# Designing a minibinder against a Lactococcus acyl carrier protein

The target is an acyl carrier protein from Lactococcus, or possibly one domain of it.

Target sequence: MTNKEILEEMLKWFSKRKKYVDTRTRINEQDIESLELLELFSYLETRFNVQFNLKELNKKSYESLENLSIGLSKNFNNIAWTDWYAVVVNIELPIFRRWLEFQFDRLVLFKIVDGKVLVGIQQGKNSKDSLRKIKEVVEKIEPYK

The site is a largely helical patch of hydrophobic side chains with charged and polar neighbors. A 63-residue minibinder meets it with its second and third helices.

Starting binder: SELEKLEKEFFKLFEEAKKKGVSPKTLNVFTEMFGDAIKKDGEESEKMIRFLIKDLKKLLAKQ

Every structure and binding effect here is computed, not measured. Each step modifies the incumbent, the best design so far, and is compared with it. All substitutions are in the binder, and residues numbered above 63 belong to the target.

## The hydrophobic patch and its borders

Step 1. V29, in binder helix 2, rests against target W99. What does V29L do?

Result: The substitution is predicted to be advantageous and joins the incumbent. Leucine keeps W99 and also reaches I91 and V137, probably because its longer side chain fills hydrophobic space that valine leaves open.

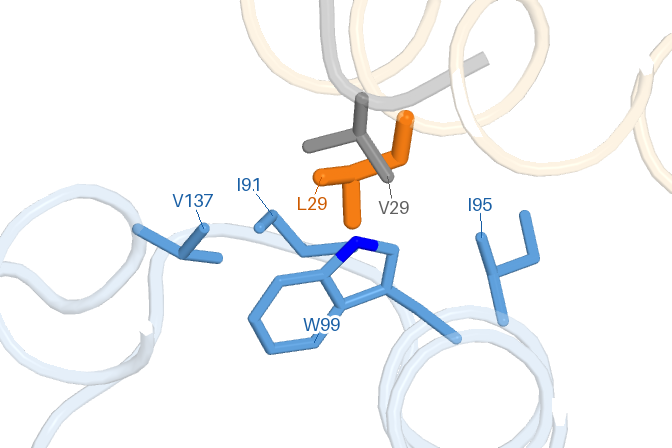
V29L beside target I91, I95, W99 and V137, with the old side chain gray, the new one orange and target residues blue. Dashes in these pictures mark polar contacts in a single prediction; the text counts only contacts that most of the models share.

Step 2. L29 touches I91, W99 and V137, F30 touches I95, and F51 in helix 3 touches R98. How do L29E, F30H and F51Y fare together?

Result: The combination is predicted to be severely damaging, with no reliable binding arrangement. Placing a charge among hydrophobic residues at position 29 is a plausible cause, but all three substitutions add polarity and none is isolated.

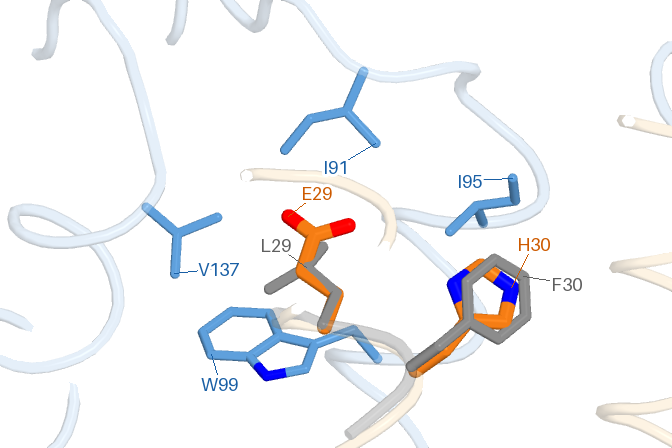
L29E and F30H near target I91, I95, W99 and V137.

Step 3. T31 has no consistent target contact, M48 lies against F102, and D55 forms a salt bridge with R98. What follows from T31S, M48K and D55E?

Result: A strongly damaging effect is predicted, and the binder's placement becomes uncertain. Lysine may suit the aromatic surface poorly, or glutamate may misplace the salt bridge.

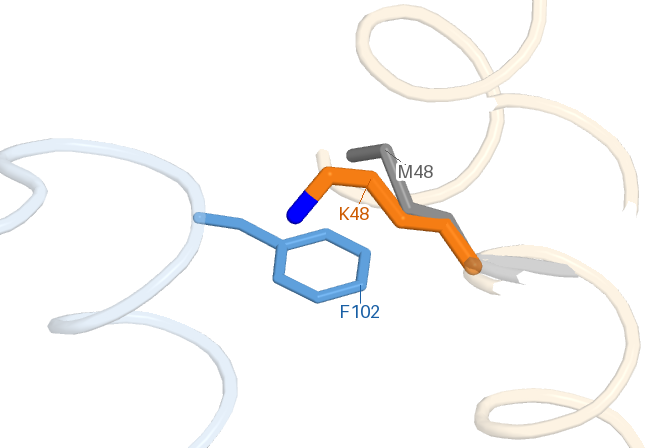
M48K beside target F102.

Step 4. K25 touches V137, hydrogen-bonds to its backbone and pairs with E139. T26 touches I95, and F51 touches R98. What about K25E, T26S and F51Y?

Result: This set is predicted to be highly damaging and yields no dependable complex. Repulsion between E25 and target E139 is a likely contributor, though this step cannot apportion blame.

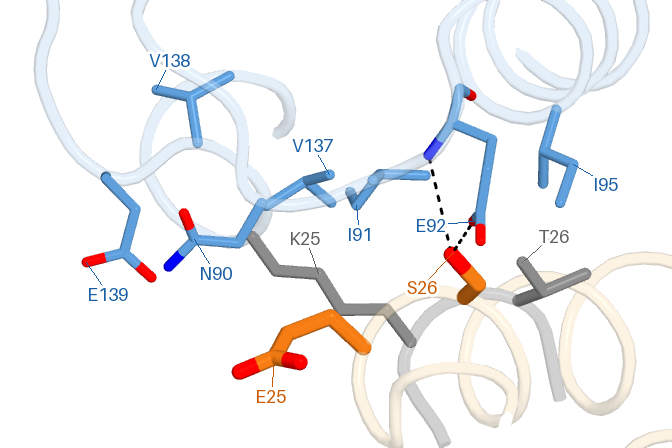
K25E and T26S near target I91, I95, V137 and E139.

Step 5. M33, in helix 2, nestles among R98, W99 and F102. What is the effect of M33D?

Result: Aspartate is predicted to be severely damaging, leaving the docking unresolved. Although it could in principle pair with R98, a short, charged side chain probably cannot replace methionine against the aromatic rings.

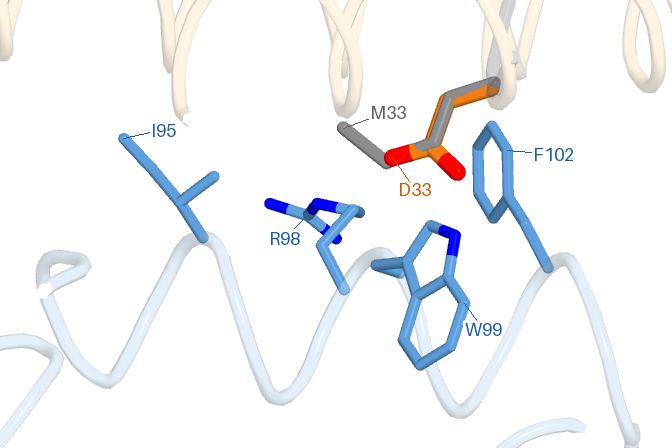
M33D among target I95, R98, W99 and F102.

## The end of helix 3

Step 6. L60 makes no lasting contact with the target. How does L60I compare?

Result: L60I is predicted to be advantageous and is carried forward. Isoleucine makes no lasting contact either, so the contacts do not explain the gain.

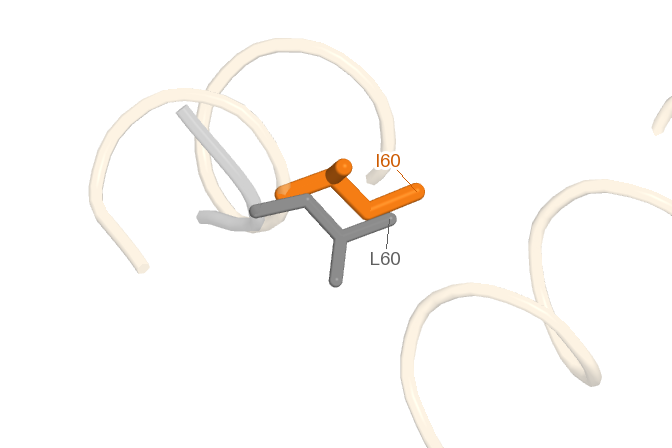
L60I, with no target residue close enough to be drawn.

## Side chains facing I91, R98 and W99

Step 7. L29 spans target I91, W99 and V137. What happens with L29A?

Result: The prediction is strongly damaging, and no trustworthy binding mode emerges. A methyl group is presumably too small to bridge these residues.

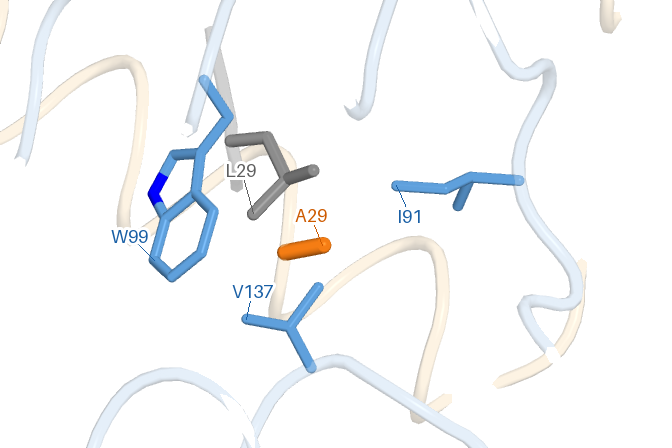
L29A beside target I91, W99 and V137.

Step 8. At the same position, how does L29I, a swap for leucine's isomer, perform?

Result: It is predicted to be highly damaging. Isoleucine keeps W99 and V137 but loses I91. Like valine, it branches next to the backbone, which suggests that shape matters here as well as hydrophobicity.

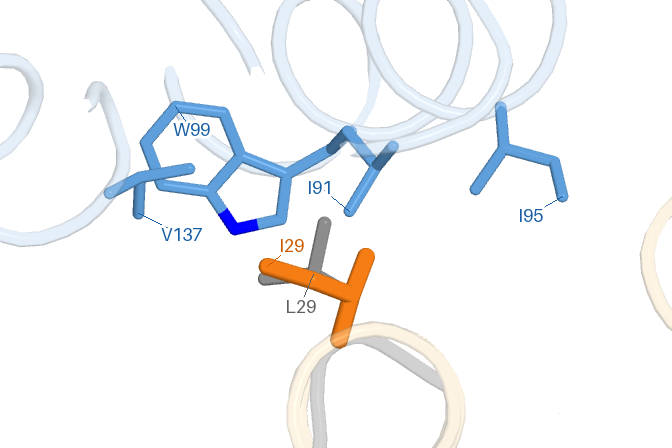
L29I near target I91, I95, W99 and V137.

Step 9. In the incumbent, D55 of helix 3 touches I95 and pairs with R98. What does D55E do alone?

Result: Despite the conserved charge, it is predicted to be severely damaging, with no well-defined complex. The extra methylene may push the carboxylate out of position. This substitution could be enough to account for step 3.

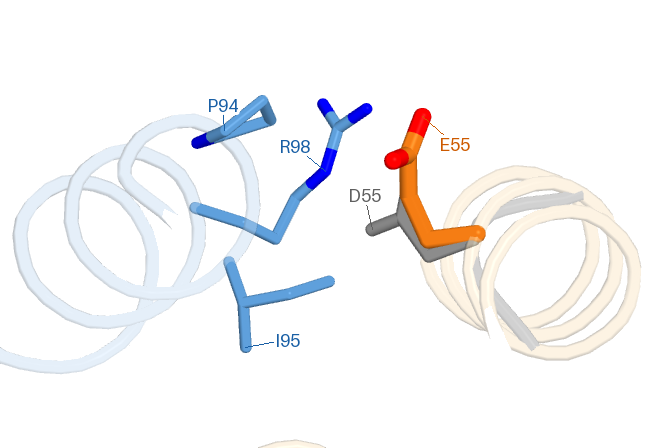
D55E near target P94, I95 and R98.

Step 10. K25 now touches I91 as well as V137 and E139. How does K25E fare by itself?

Result: Reversing the charge is predicted to be strongly damaging. Only a faint contact with I91 remains. Glutamate cannot donate the hydrogen bond to the V137 backbone and probably repels E139, which may also explain step 4.

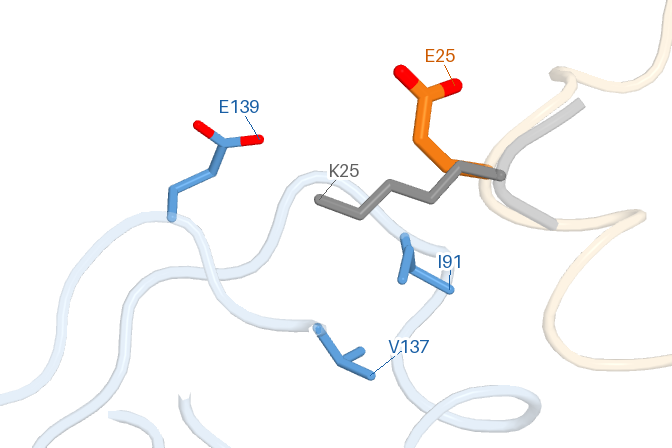
K25E beside target I91, V137 and E139.

Step 11. E32, in helix 2, hydrogen-bonds to W99. What comes of E32N?

Result: It is predicted to be tolerated, with essentially no change, and the incumbent keeps E32. Asparagine only grazes W99, suggesting that this hydrogen bond contributes little.

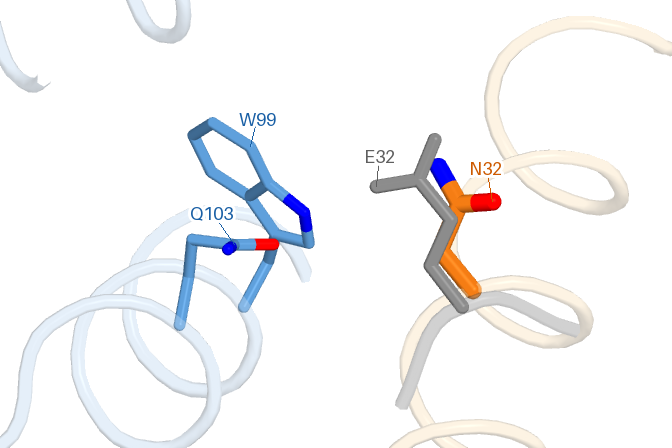
E32N near target W99 and Q103.

## Around F102 and the flanks

Step 12. L29 meets I91, W99 and V137, L52 meets F102, and D55 meets I95 and R98. What do L29I, L52R and D55E do together?

Result: The trio is predicted to be severely damaging, and the binder cannot be placed reliably. L29I and D55E each carry a large predicted penalty alone, so little can be concluded about L52R.

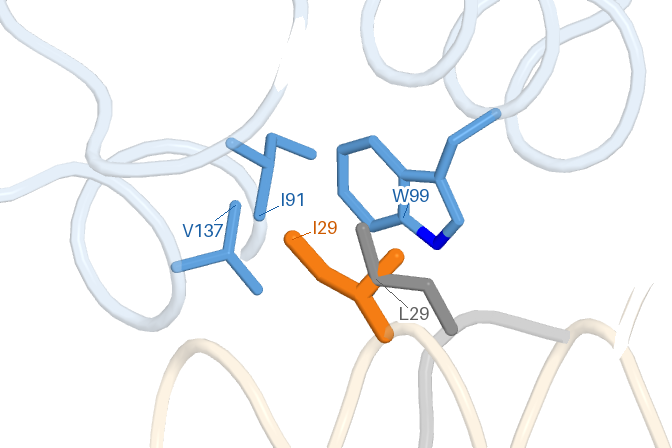
L29I beside target I91, W99 and V137.

Step 13. M33 sits among R98, W99 and F102. How does M33F compare?

Result: Phenylalanine is predicted to be highly damaging, with no convincing docked arrangement. Its rigid ring may crowd a space that flexible methionine fits. Together with M33D, this suggests that the position needs both a nonpolar character and the right shape.

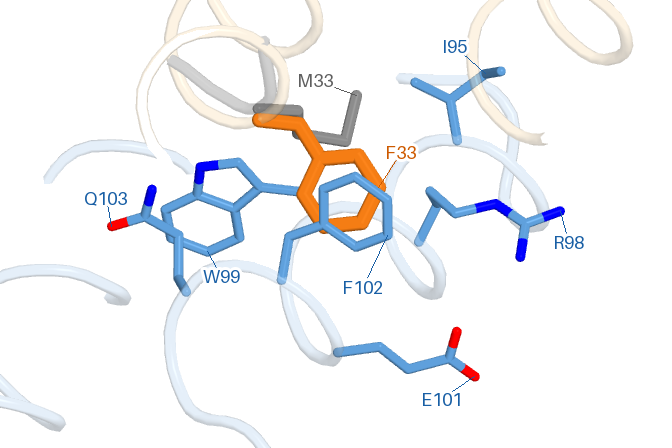
M33F among target R98, W99, F102 and Q103.

Step 14. F51, in helix 3, leans on R98. What is the effect of F51L?

Result: Leucine is predicted to be advantageous and enters the incumbent. It retains R98 and adds F102, perhaps because the smaller side chain settles more closely between them.

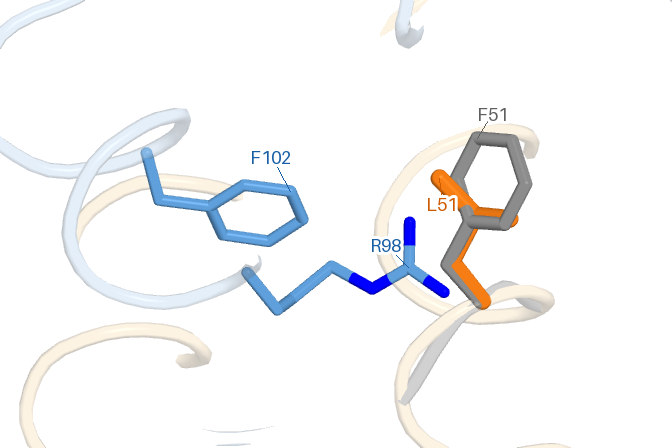
F51L beside target R98 and F102.

Step 15. K25 engages V137 and E139, E32 hydrogen-bonds to W99, and L59 touches E92 and I95. What about K25R, E32D and L59S?

Result: The set is predicted to be damaging, though less so than the earlier setbacks. R25 keeps the E139 salt bridge but loses V137, and D32 still bonds to W99. S59 trades its packing for a hydrogen bond to E92. The lost contacts at 25, 59 or both may be responsible.

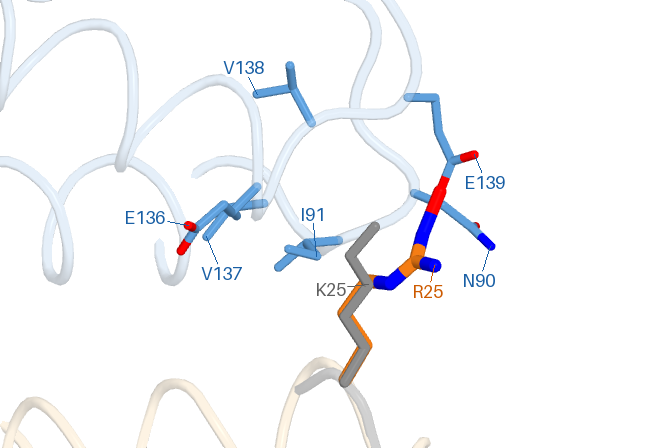
K25R near target I91, V137 and E139.

Step 16. F10, in helix 1, has no consistent target contact, while E32 and D36 hydrogen-bond to W99 and Q103, respectively. How do F10Y, E32Q and D36K fare?

Result: The combination is predicted to be advantageous and becomes the incumbent. Y10 has no consistent contact, Q32 keeps the W99 bond, and K36 lies against Q103. Binder K40, itself unchanged, gains a salt bridge with target D105. Removing negative charge may help the binder approach that acidic residue, but no single substitution can be credited.

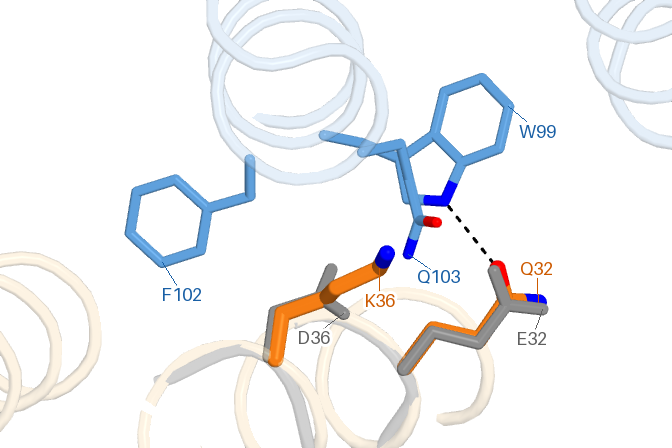
E32Q and D36K near target W99, F102 and Q103.

## What this target wants

The best design carries F10Y, V29L, E32Q, D36K, F51L and L60I. It is predicted to be far better than the start, with a confidently modelled interface.

Final binder: SELEKLEKEYFKLFEEAKKKGVSPKTLNLFTQMFGKAIKKDGEESEKMIRLLIKDLKKLIAKQ

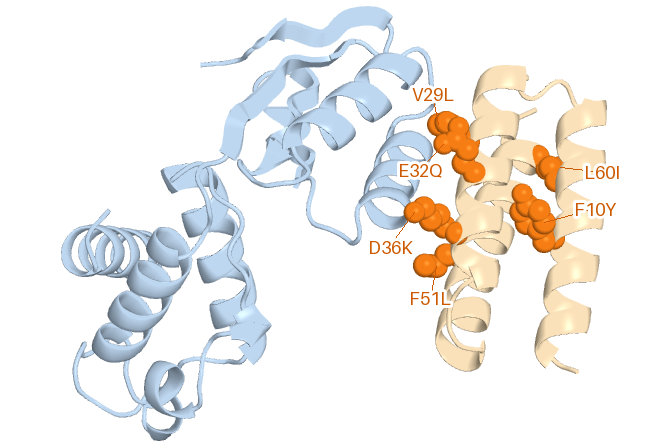
The final complex, with the target pale blue, the binder pale orange and side chains that differ from the start as orange spheres.

The predictions favor a closely fitted, nonaromatic core on the binder: leucine at 29 against target I91, W99 and V137, methionine at 33 among R98, W99 and F102, and leucine at 51 against R98 and F102. Binder F30, M48, L52 and L59 extend the hydrophobic cover over I95 and F102, although none is tested alone.

Around this core, the predictions favor lysine at 25 for target E139 and the V137 backbone, and aspartate at 55 for R98. Position 32 accepts more than one polar side chain. Y10, Q32 and K36 are supported only as a group, and the benefit of I60 is unexplained.

The predictions argue against glutamate at 25 or 55, small or β-branched residues at 29, and aspartate or phenylalanine at 33. Even swaps as conservative as L29I and D55E carry a large predicted cost, so length and shape appear to matter here alongside charge and hydrophobicity.